Engineer: How does an antibody grip a helical surface where acidic side chains sit among leucines, an isoleucine and aromatic rings? That is the problem posed by this ESAT-6-like protein from Amedibacillus dolichus.

The target sequence, possibly a single domain, is: MIIQVEPQKLEQGALRIEQQSSLYEKSYQRLLQNVEAMQKGWQGKDNQAFTAQIEGFRKDFIQMHDLMLEYAAFLRLGANLYRKTQEERTMQARRLAN

The starting Fv, numbered sequentially along each chain, is: VH: QVQLQQSGAELSKPGASVKMSCKASGYNIAFRAMHWIKQRPGQGLEWIGYIDLLRRATEYNQNFKDKATLTADKSSSTAYMELSSLTSEDSAVYYCARGDKPLDYWGQGTTLTVSS VL: DIQLTQSPSSLAVSAGDNVTMSCKSSQSLPNPNGLIDALAWYQQKPGQSPKLLIYWAAIRASGVPDRFTGSGSGTDFTLTISRVQVEDLAIYYCHQYRSLWTFGGGTKLEIK

This is the structural model for those sequences.
């Protein structure tokens, strides 16, 4: 079974992932800013344990954001390749029609 | 809208130090790397290094490890580069650029002239 | 260190021509997933800052005309400009961001 994919659908998927990555980034930026504010204003034991745990996820937040953007880029490159193949087939058809 | 505004032209003497700035607007510099790039007159682009407050990292081109020092101030949204022990080889335009892989926004450049 | 070699160093063409320029890397430029190449192209017009044209070897940056096309993979990359216009007079740089950051030496495009 062969599933035919339109380049525009790959580009739409990439755009959606890019939009979700932006929302994800804004969310973890807000979280890290709030953690910084809590660390400056209040130093209770439970607060320190919670903020240290969230800081431990810093690398995970960054890595996930990077992976989302790379996946969106992969979809865009797939659309480019599929479009180029369609153009090459069209040019070959024009030559044969002459 | 992202903008990078660099400090004005500098005229310095050999042996001195200079500190130039790059003020960012339209985003939070704590969450993007800032790169610095050198371009001598009529020559190509040479990467100096970056500072990345999110990753808590500063990296330098080996050729600039003893020449450049990169810092940033989150409260003023400003990145800085200090060049030490200036020579005529340091005369160039210096750019800051935001590094979201690749360098998507560039400052207008700061011209440094080191006169003998 | 990853070195980028651009060719030719300069070329002159007439408006309306198609041009191709090359960037060769001393090492393969895949990202950690091995599927997309960490290579960009920049345009620097006289007296201006560089401007991003292409990233991940073949993705146009926002606002870049579709007459600019990036292609290639691994170690061999190409920037193609179809129907060159007078405003395309610039130096074009390739740039790798797989390991540290390095730029090619540039290709100067002149319009006869």
């Amino acid at each position: 079974m062969i599933i035919q994919v339109e380049p525009q659908k790959l580009e739409q998927g990439a755009l959606r992932i890019e939009q979700q990555s932006s929302l994800y980034e804004k969310s973890y930026q807000r979280l890290l800013q709030n953690v910084e504010a809590m660390q400056k204003g209040w130093q209770g034991k439970d607060n320190q344990a919670f903020t240290a745990q969230i800081e431990g996820f810093r690398k995970d937040f960054i890595q996930m954001h990077d992976l989302m953007l790379e996946y969106a880029a992969f979809l865009r490159l797939g659309a480019n390749l599929y479009r180029k193949t369609q153009e090459e087939r069209t040019m070959q058809a024009r030559r044969l029609a002459n | 809208q992202v903008q990078l505004q660099q400090s004005g032209a500098e005229l310095s003497k050999p042996g001195a130090s200079v500190k130039m700035s790059c003020k960012a607007s339209g985003y939070n510099i704590a969450f993007r790397a800032m790169h610095w790039i050198k371009q001598r007159p009529g020559q190509g682009l040479e990467w100096i290094g970056y500072i990345d407050l999110l990753r808590r990292a500063t990296e330098y081109n080996q050729n600039f490890k003893d020449k450049a020092t990169l810092t940033a101030d989150k409260s003023s949204s400003t990145a800085y580069m200090e060049l030490s022990s200036l020579t005529s080889e340091d005369s160039a335009v210096y750019y800051c650029a935001r590094g979201d892989k690749p360098l998507d926004y560039w400052g207008q450049g700061t011209t440094l002239t080191v006169s003998s | 260190d990853i070195q980028l070699t651009q060719s030719p160093s300069s070329l002159a063409v007439s408006a309306g021509d198609n041009v191709t320029m090359s960037c060769k890397s001393s090492q393969s430029l895949p990202n950690p997933n091995g599927l997309i190449d960490a290579l960009a192209w920049y345009q620097q017009k006289p007296g201006q800052s560089p401007k991003l044209l292409i990233y991940w070897a073949a993705i146009r940056a926002s606002g870049v005309p579709d007459r600019f096309t990036g292609s290639g993979s691994g170690t061999d990359f190409t920037l193609t400009i179809s129907r060159v216009q007078v405003e395309d007079l610039a130096i074009y740089y390739c740039h790798q961001y797989r390991s540290l950051w390095t730029f090619g030496g540039g290709t100067k495009l002149e319009i006869k």

Analyst: It has to pair charges while covering nonpolar surface. Every structure and outcome here is computed, not measured, with each effect coming from a comparison of modelled interfaces. The best design so far is the reference, beginning with this Fv.

Engineer: Heavy Phe31, in CDR-H1, rests against the target's Gln29, Leu32 and Gln33. What does F31Y do?

Analyst: Predicted binding is essentially unchanged, so the reference stays. Tyr31 keeps only the Gln29 contact, which suggests the others contribute little in this pose.

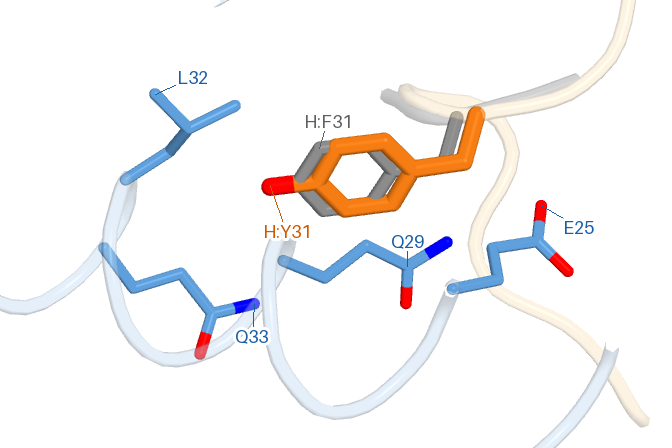
Heavy F31Y beside target Glu25, Gln29, Leu32 and Gln33, with the old side chain gray, the new one orange and target residues blue. Only one of the repeated predictions is pictured each time, with dashes for its possible hydrogen bonds; only those that persist from model to model count as bonds in the text.

Engineer: What about heavy R56H/light I36P? Arg56, in CDR-H2, pairs with target Glu55 but lies near the like-charged Arg58. Ile36, in CDR-L1, meets target Glu70, Phe74 and Leu77.

Analyst: The pair is predicted to weaken binding sharply, leaving no reliable pose. Histidine is shorter and mostly uncharged, and proline constrains the backbone, so either could be responsible.

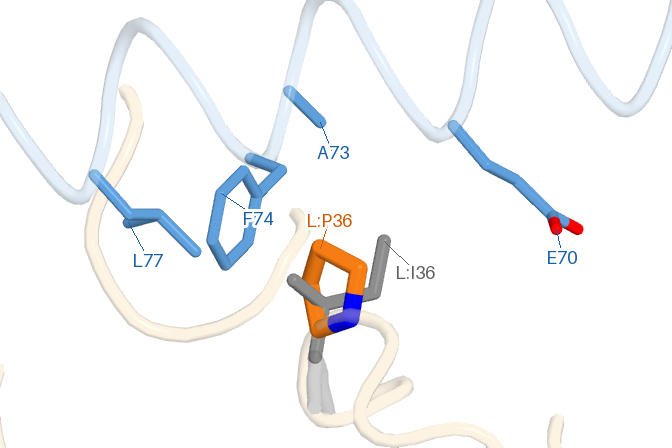
Light I36P with target Glu70, Ala73, Phe74 and Leu77.

Engineer: And heavy D52S/light I36L? Asp52, in CDR-H2, has no consistent target contact, and Ile36 sits as before.

Analyst: This design is predicted to strengthen binding and becomes the reference. Ser52 still makes no lasting contact, while Leu36 keeps Glu70 and Phe74 and trades Leu77 for Ala73. Heavy Phe31 loses Gln33, and light Trp56 loses Glu70. Leucine may fit the helix better, or removing a negative charge may suit this acidic site; the two effects cannot be separated.

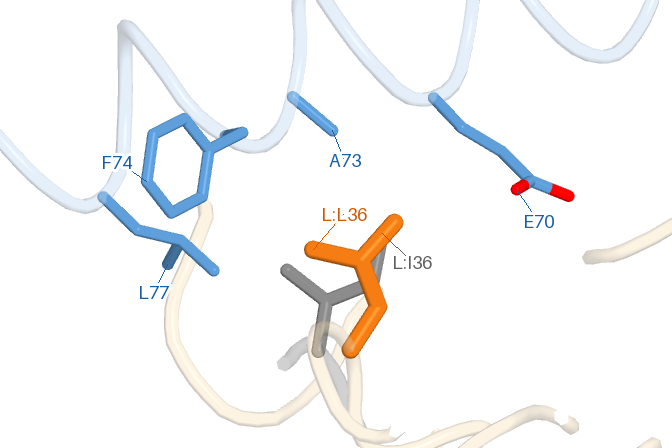
Light I36L with target Glu70, Ala73, Phe74 and Leu77.

Engineer: Heavy Phe31 now contacts target Gln29, and light Leu36 covers Glu70, Ala73 and Phe74. How does heavy F31Y/light L36Y fare?

Analyst: It is predicted to weaken binding greatly, and no dependable pose emerges. The earlier tolerance of Tyr31 points toward crowding by Tyr36, but the background differs, so that is only a suspicion.

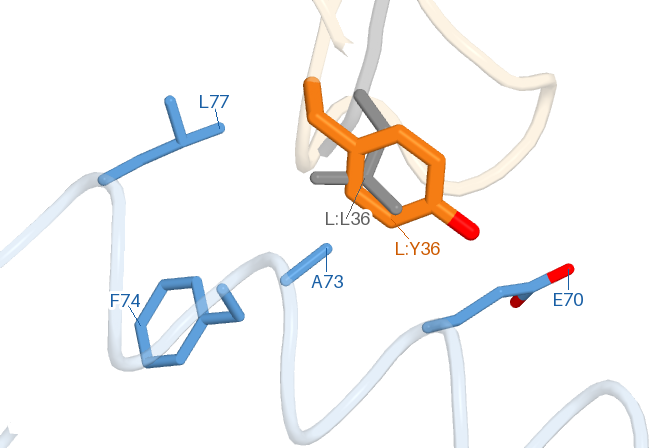
Light L36Y with target Glu70, Ala73, Phe74 and Leu77.

Engineer: Take heavy F31M/R55F. Phe31 touches target Gln29, while Arg55, in CDR-H2, lies against Ile62 and forms a salt bridge with Asp66.

Analyst: Together they are predicted to weaken binding severely, with no trustworthy placement of the antibody. Phenylalanine cannot pair with Asp66, which is a plausible cost, though Met31 may share the blame.

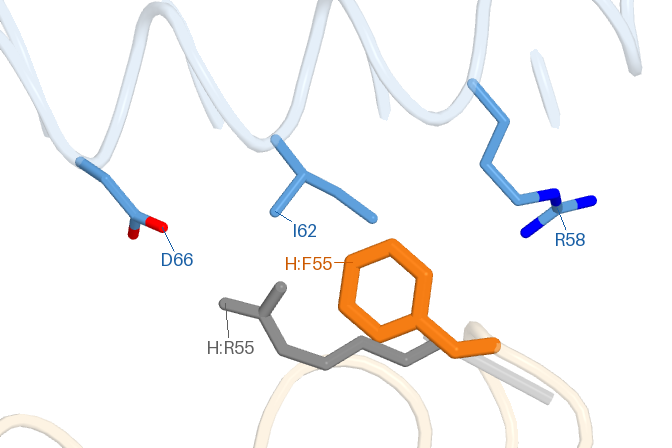
Heavy R55F, laid onto the earlier design's pose, with target Arg58, Ile62 and Asp66.

Engineer: Heavy Arg32, in CDR-H1, makes a salt bridge with target Glu25. What happens with R32Y?

Analyst: The change is predicted to weaken binding, so Arg32 stays. Tyr32 only grazes Glu25, and a neutral ring is probably a poor substitute for the charge pair.

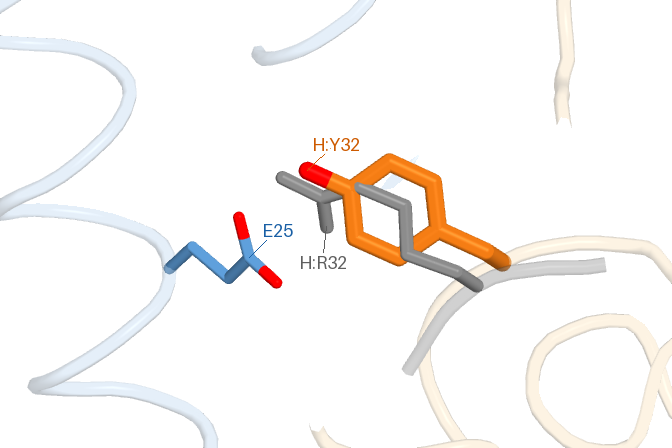
Heavy R32Y with target Glu25.

Engineer: Light Pro32, in CDR-L1, has no regular contact with the target. What about P32S?

Analyst: Serine is predicted to strengthen binding, and this is the new reference. Ser32 just brushes target Glu70, and light Trp56 regains its contact with that residue. So little direct contact hardly explains the gain; removing proline may let the loop settle better.

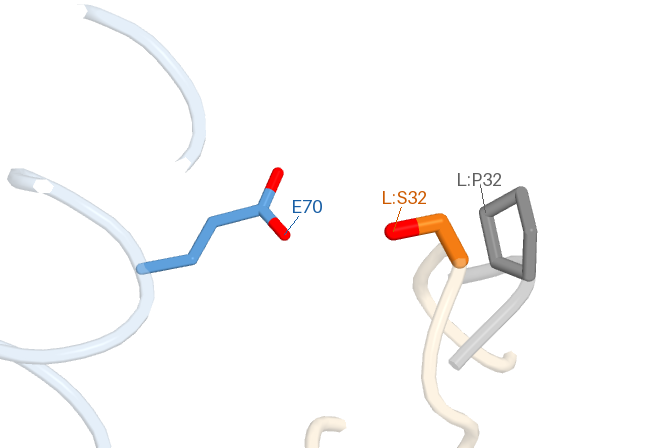
Light P32S with target Glu70.

Engineer: In the same loop, light Leu35 leans on target Phe74. How does L35V compare?

Analyst: Predicted binding holds level, and the reference stands. The shorter Val35 scarcely reaches Phe74, and light Leu36 loses that ring too, so close packing there seems to have some slack.

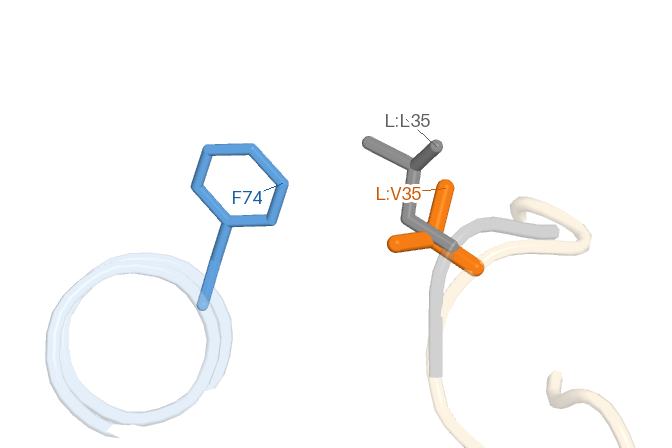
Light L35V with target Phe74.

Engineer: In this reference, heavy Phe31 nestles among target Glu25, Tyr28, Gln29, Leu32 and Phe61. What does F31Y do here?

Analyst: Here it is predicted to weaken binding. Tyr31 keeps Gln29 and hydrogen-bonds to Gln33 but leaves the others. Heavy Leu54 shifts from Phe61 to Tyr28, and heavy Lys101 gains a salt bridge with Asp66. The new polar contacts apparently do not repay the lost packing. Phenylalanine now sits better than at the start, so the same change probably has more to lose.

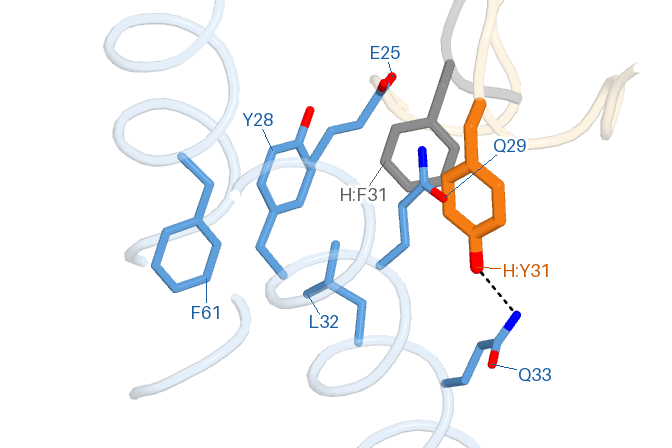
Heavy F31Y with target Glu25, Tyr28, Gln29, Leu32, Gln33 and Phe61.

Engineer: Consider heavy R55Y/light N31F. Arg55 engages target Ile62 and Asp66, and Asn31, in CDR-L1, hydrogen-bonds to Glu70.

Analyst: That combination is predicted to weaken binding drastically, and its pose is unresolved. Both changes take a polar partner from a target carboxylate. Losing Arg55 is common to this design and the Phe55 one, though neither isolates it.

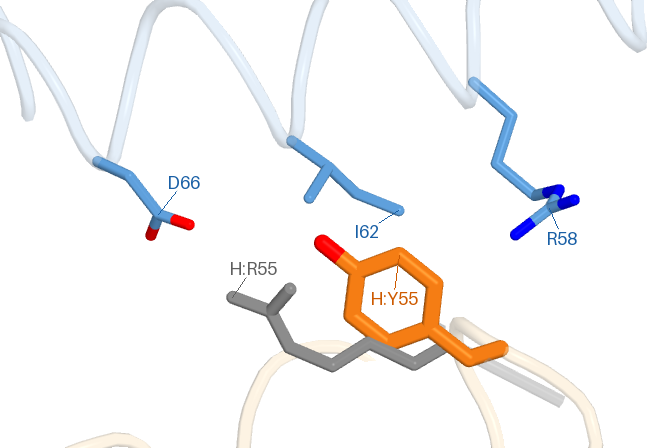
Heavy R55Y, laid onto the earlier design's pose, with target Arg58, Ile62 and Asp66.

Engineer: What if light Leu35, against target Phe74, takes the change L35I?

Analyst: The prediction barely moves, so leucine stays. Ile35 still meets Phe74, while light Trp56 loses Glu70. Either branching pattern seems acceptable.

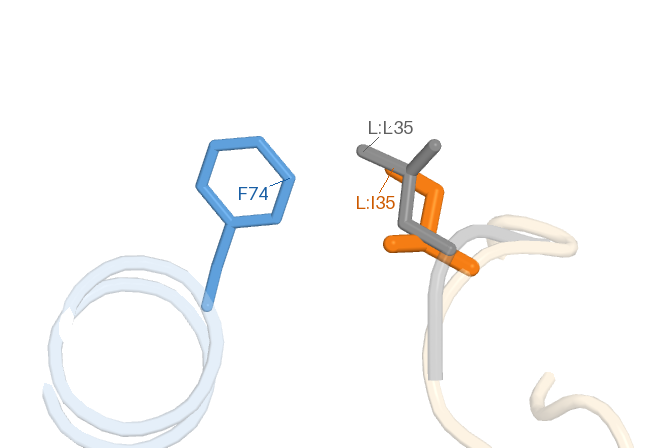
Light L35I with target Phe74.

Engineer: Light Ala58, in CDR-L2, hydrogen-bonds through its backbone to target Asn80. And A58E?

Analyst: No real difference in binding is predicted, and it is not kept. Glu58 retains the bond, which needs no particular side chain, and adds contact with Leu77. Light Trp56 again loses Glu70, perhaps offsetting that addition.

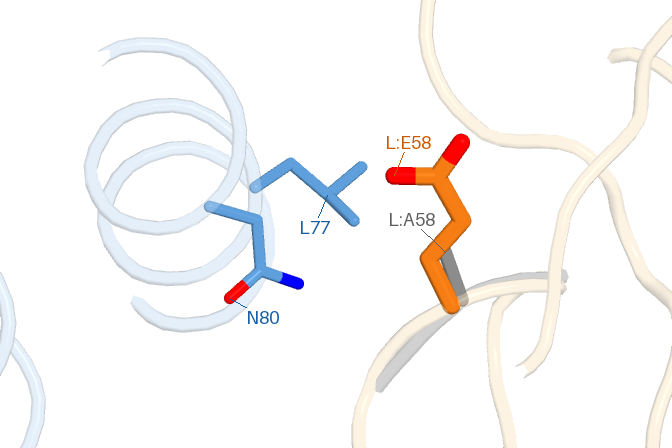
Light A58E with target Leu77 and Asn80.

Engineer: How about a charge in place of light Leu35, beside target Phe74, with L35E?

Analyst: Binding is expected to stay about the same, as does the reference. Glu35 still lies against Phe74, presumably through its methylene groups. Tolerance of valine, isoleucine and glutamate suggests a partly exposed position.

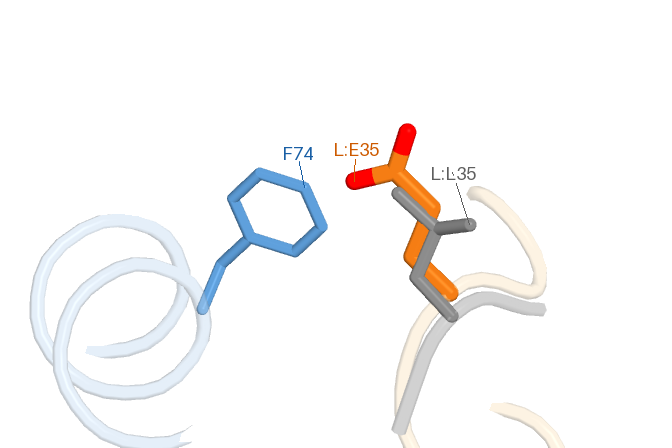
Light L35E with target Phe74.

Engineer: Light Asn31 hydrogen-bonds to target Glu70, which light Ser32 only skims. What does N31Y/S32L give?

Analyst: A tie in predicted binding, so neither change is carried forward. Tyr31 lies against Glu70 without the hydrogen bond, and Leu32 reaches Glu70, Tyr71 and Phe74. Added packing may balance the lost bond.

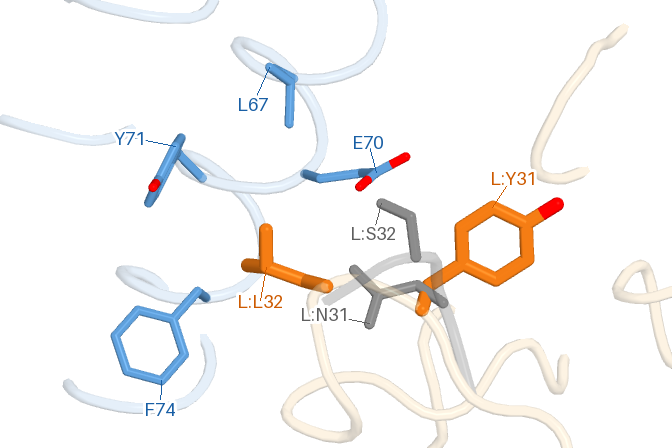
Light N31Y/S32L, with the old binder laid onto the new pose, beside target Leu67, Glu70, Tyr71 and Phe74.

Engineer: Heavy Leu54, in CDR-H2, contacts target Phe61 and Ile62, and its backbone hydrogen-bonds to Arg58. What about L54Y?

Analyst: That change alone is predicted to weaken binding substantially. Tyr54 touches Arg58 and Ile62 but loses Phe61 and the backbone bond. Heavy Phe31 also loses Glu25 and Phe61, and heavy Arg55 loses Ile62. The ring is probably too bulky, displacing its neighbors.

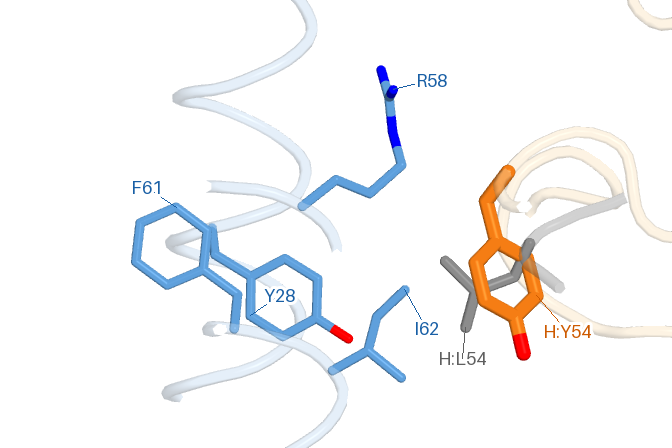
Heavy L54Y with target Tyr28, Arg58, Phe61 and Ile62.

Engineer: Which design is best overall?

Analyst: The one carrying heavy D52S and light P32S/I36L. It is predicted to strengthen binding greatly over the start, with moderate confidence in the modelled interface.

Its sequence is: VH: QVQLQQSGAELSKPGASVKMSCKASGYNIAFRAMHWIKQRPGQGLEWIGYISLLRRATEYNQNFKDKATLTADKSSSTAYMELSSLTSEDSAVYYCARGDKPLDYWGQGTTLTVSS VL: DIQLTQSPSSLAVSAGDNVTMSCKSSQSLPNSNGLLDALAWYQQKPGQSPKLLIYWAAIRASGVPDRFTGSGSGTDFTLTISRVQVEDLAIYYCHQYRSLWTFGGGTKLEIK

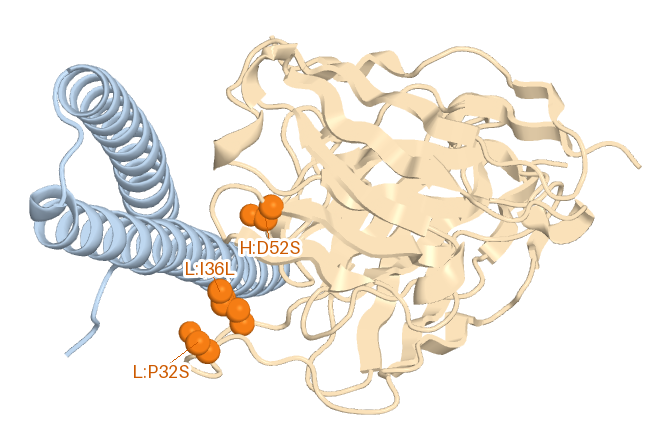
The whole final complex, with the target pale blue, the binder pale orange and the side chains that differ from the start as orange spheres.

Engineer: So what does this target want from a binder?

Analyst: The predictions favor compact nonpolar packing flanked by positive charges. On the heavy chain, Phe31 and Leu54 cover the patch around target Tyr28, Leu32, Phe61 and Ile62. Heavy Arg32, Arg55, Arg56 and Lys101 pair with Glu25, Asp66, Glu55 and Glu70 respectively, though only Arg32 is changed in isolation.

On the light chain, Leu36, Trp56 and Ile59 cover the helix from target Glu70 to Leu77. Serine is favored over proline at light 32, and heavy Ser52 is supported only alongside light Leu36. Light 35 and 58 tolerate the replacements tried, without gain.

The predictions argue against tyrosine at heavy 32 and 54, and at heavy 31 once phenylalanine is well seated. On the weaker evidence of paired changes, they also disfavor giving up heavy Arg55 or Arg56, or placing proline or tyrosine at light 36.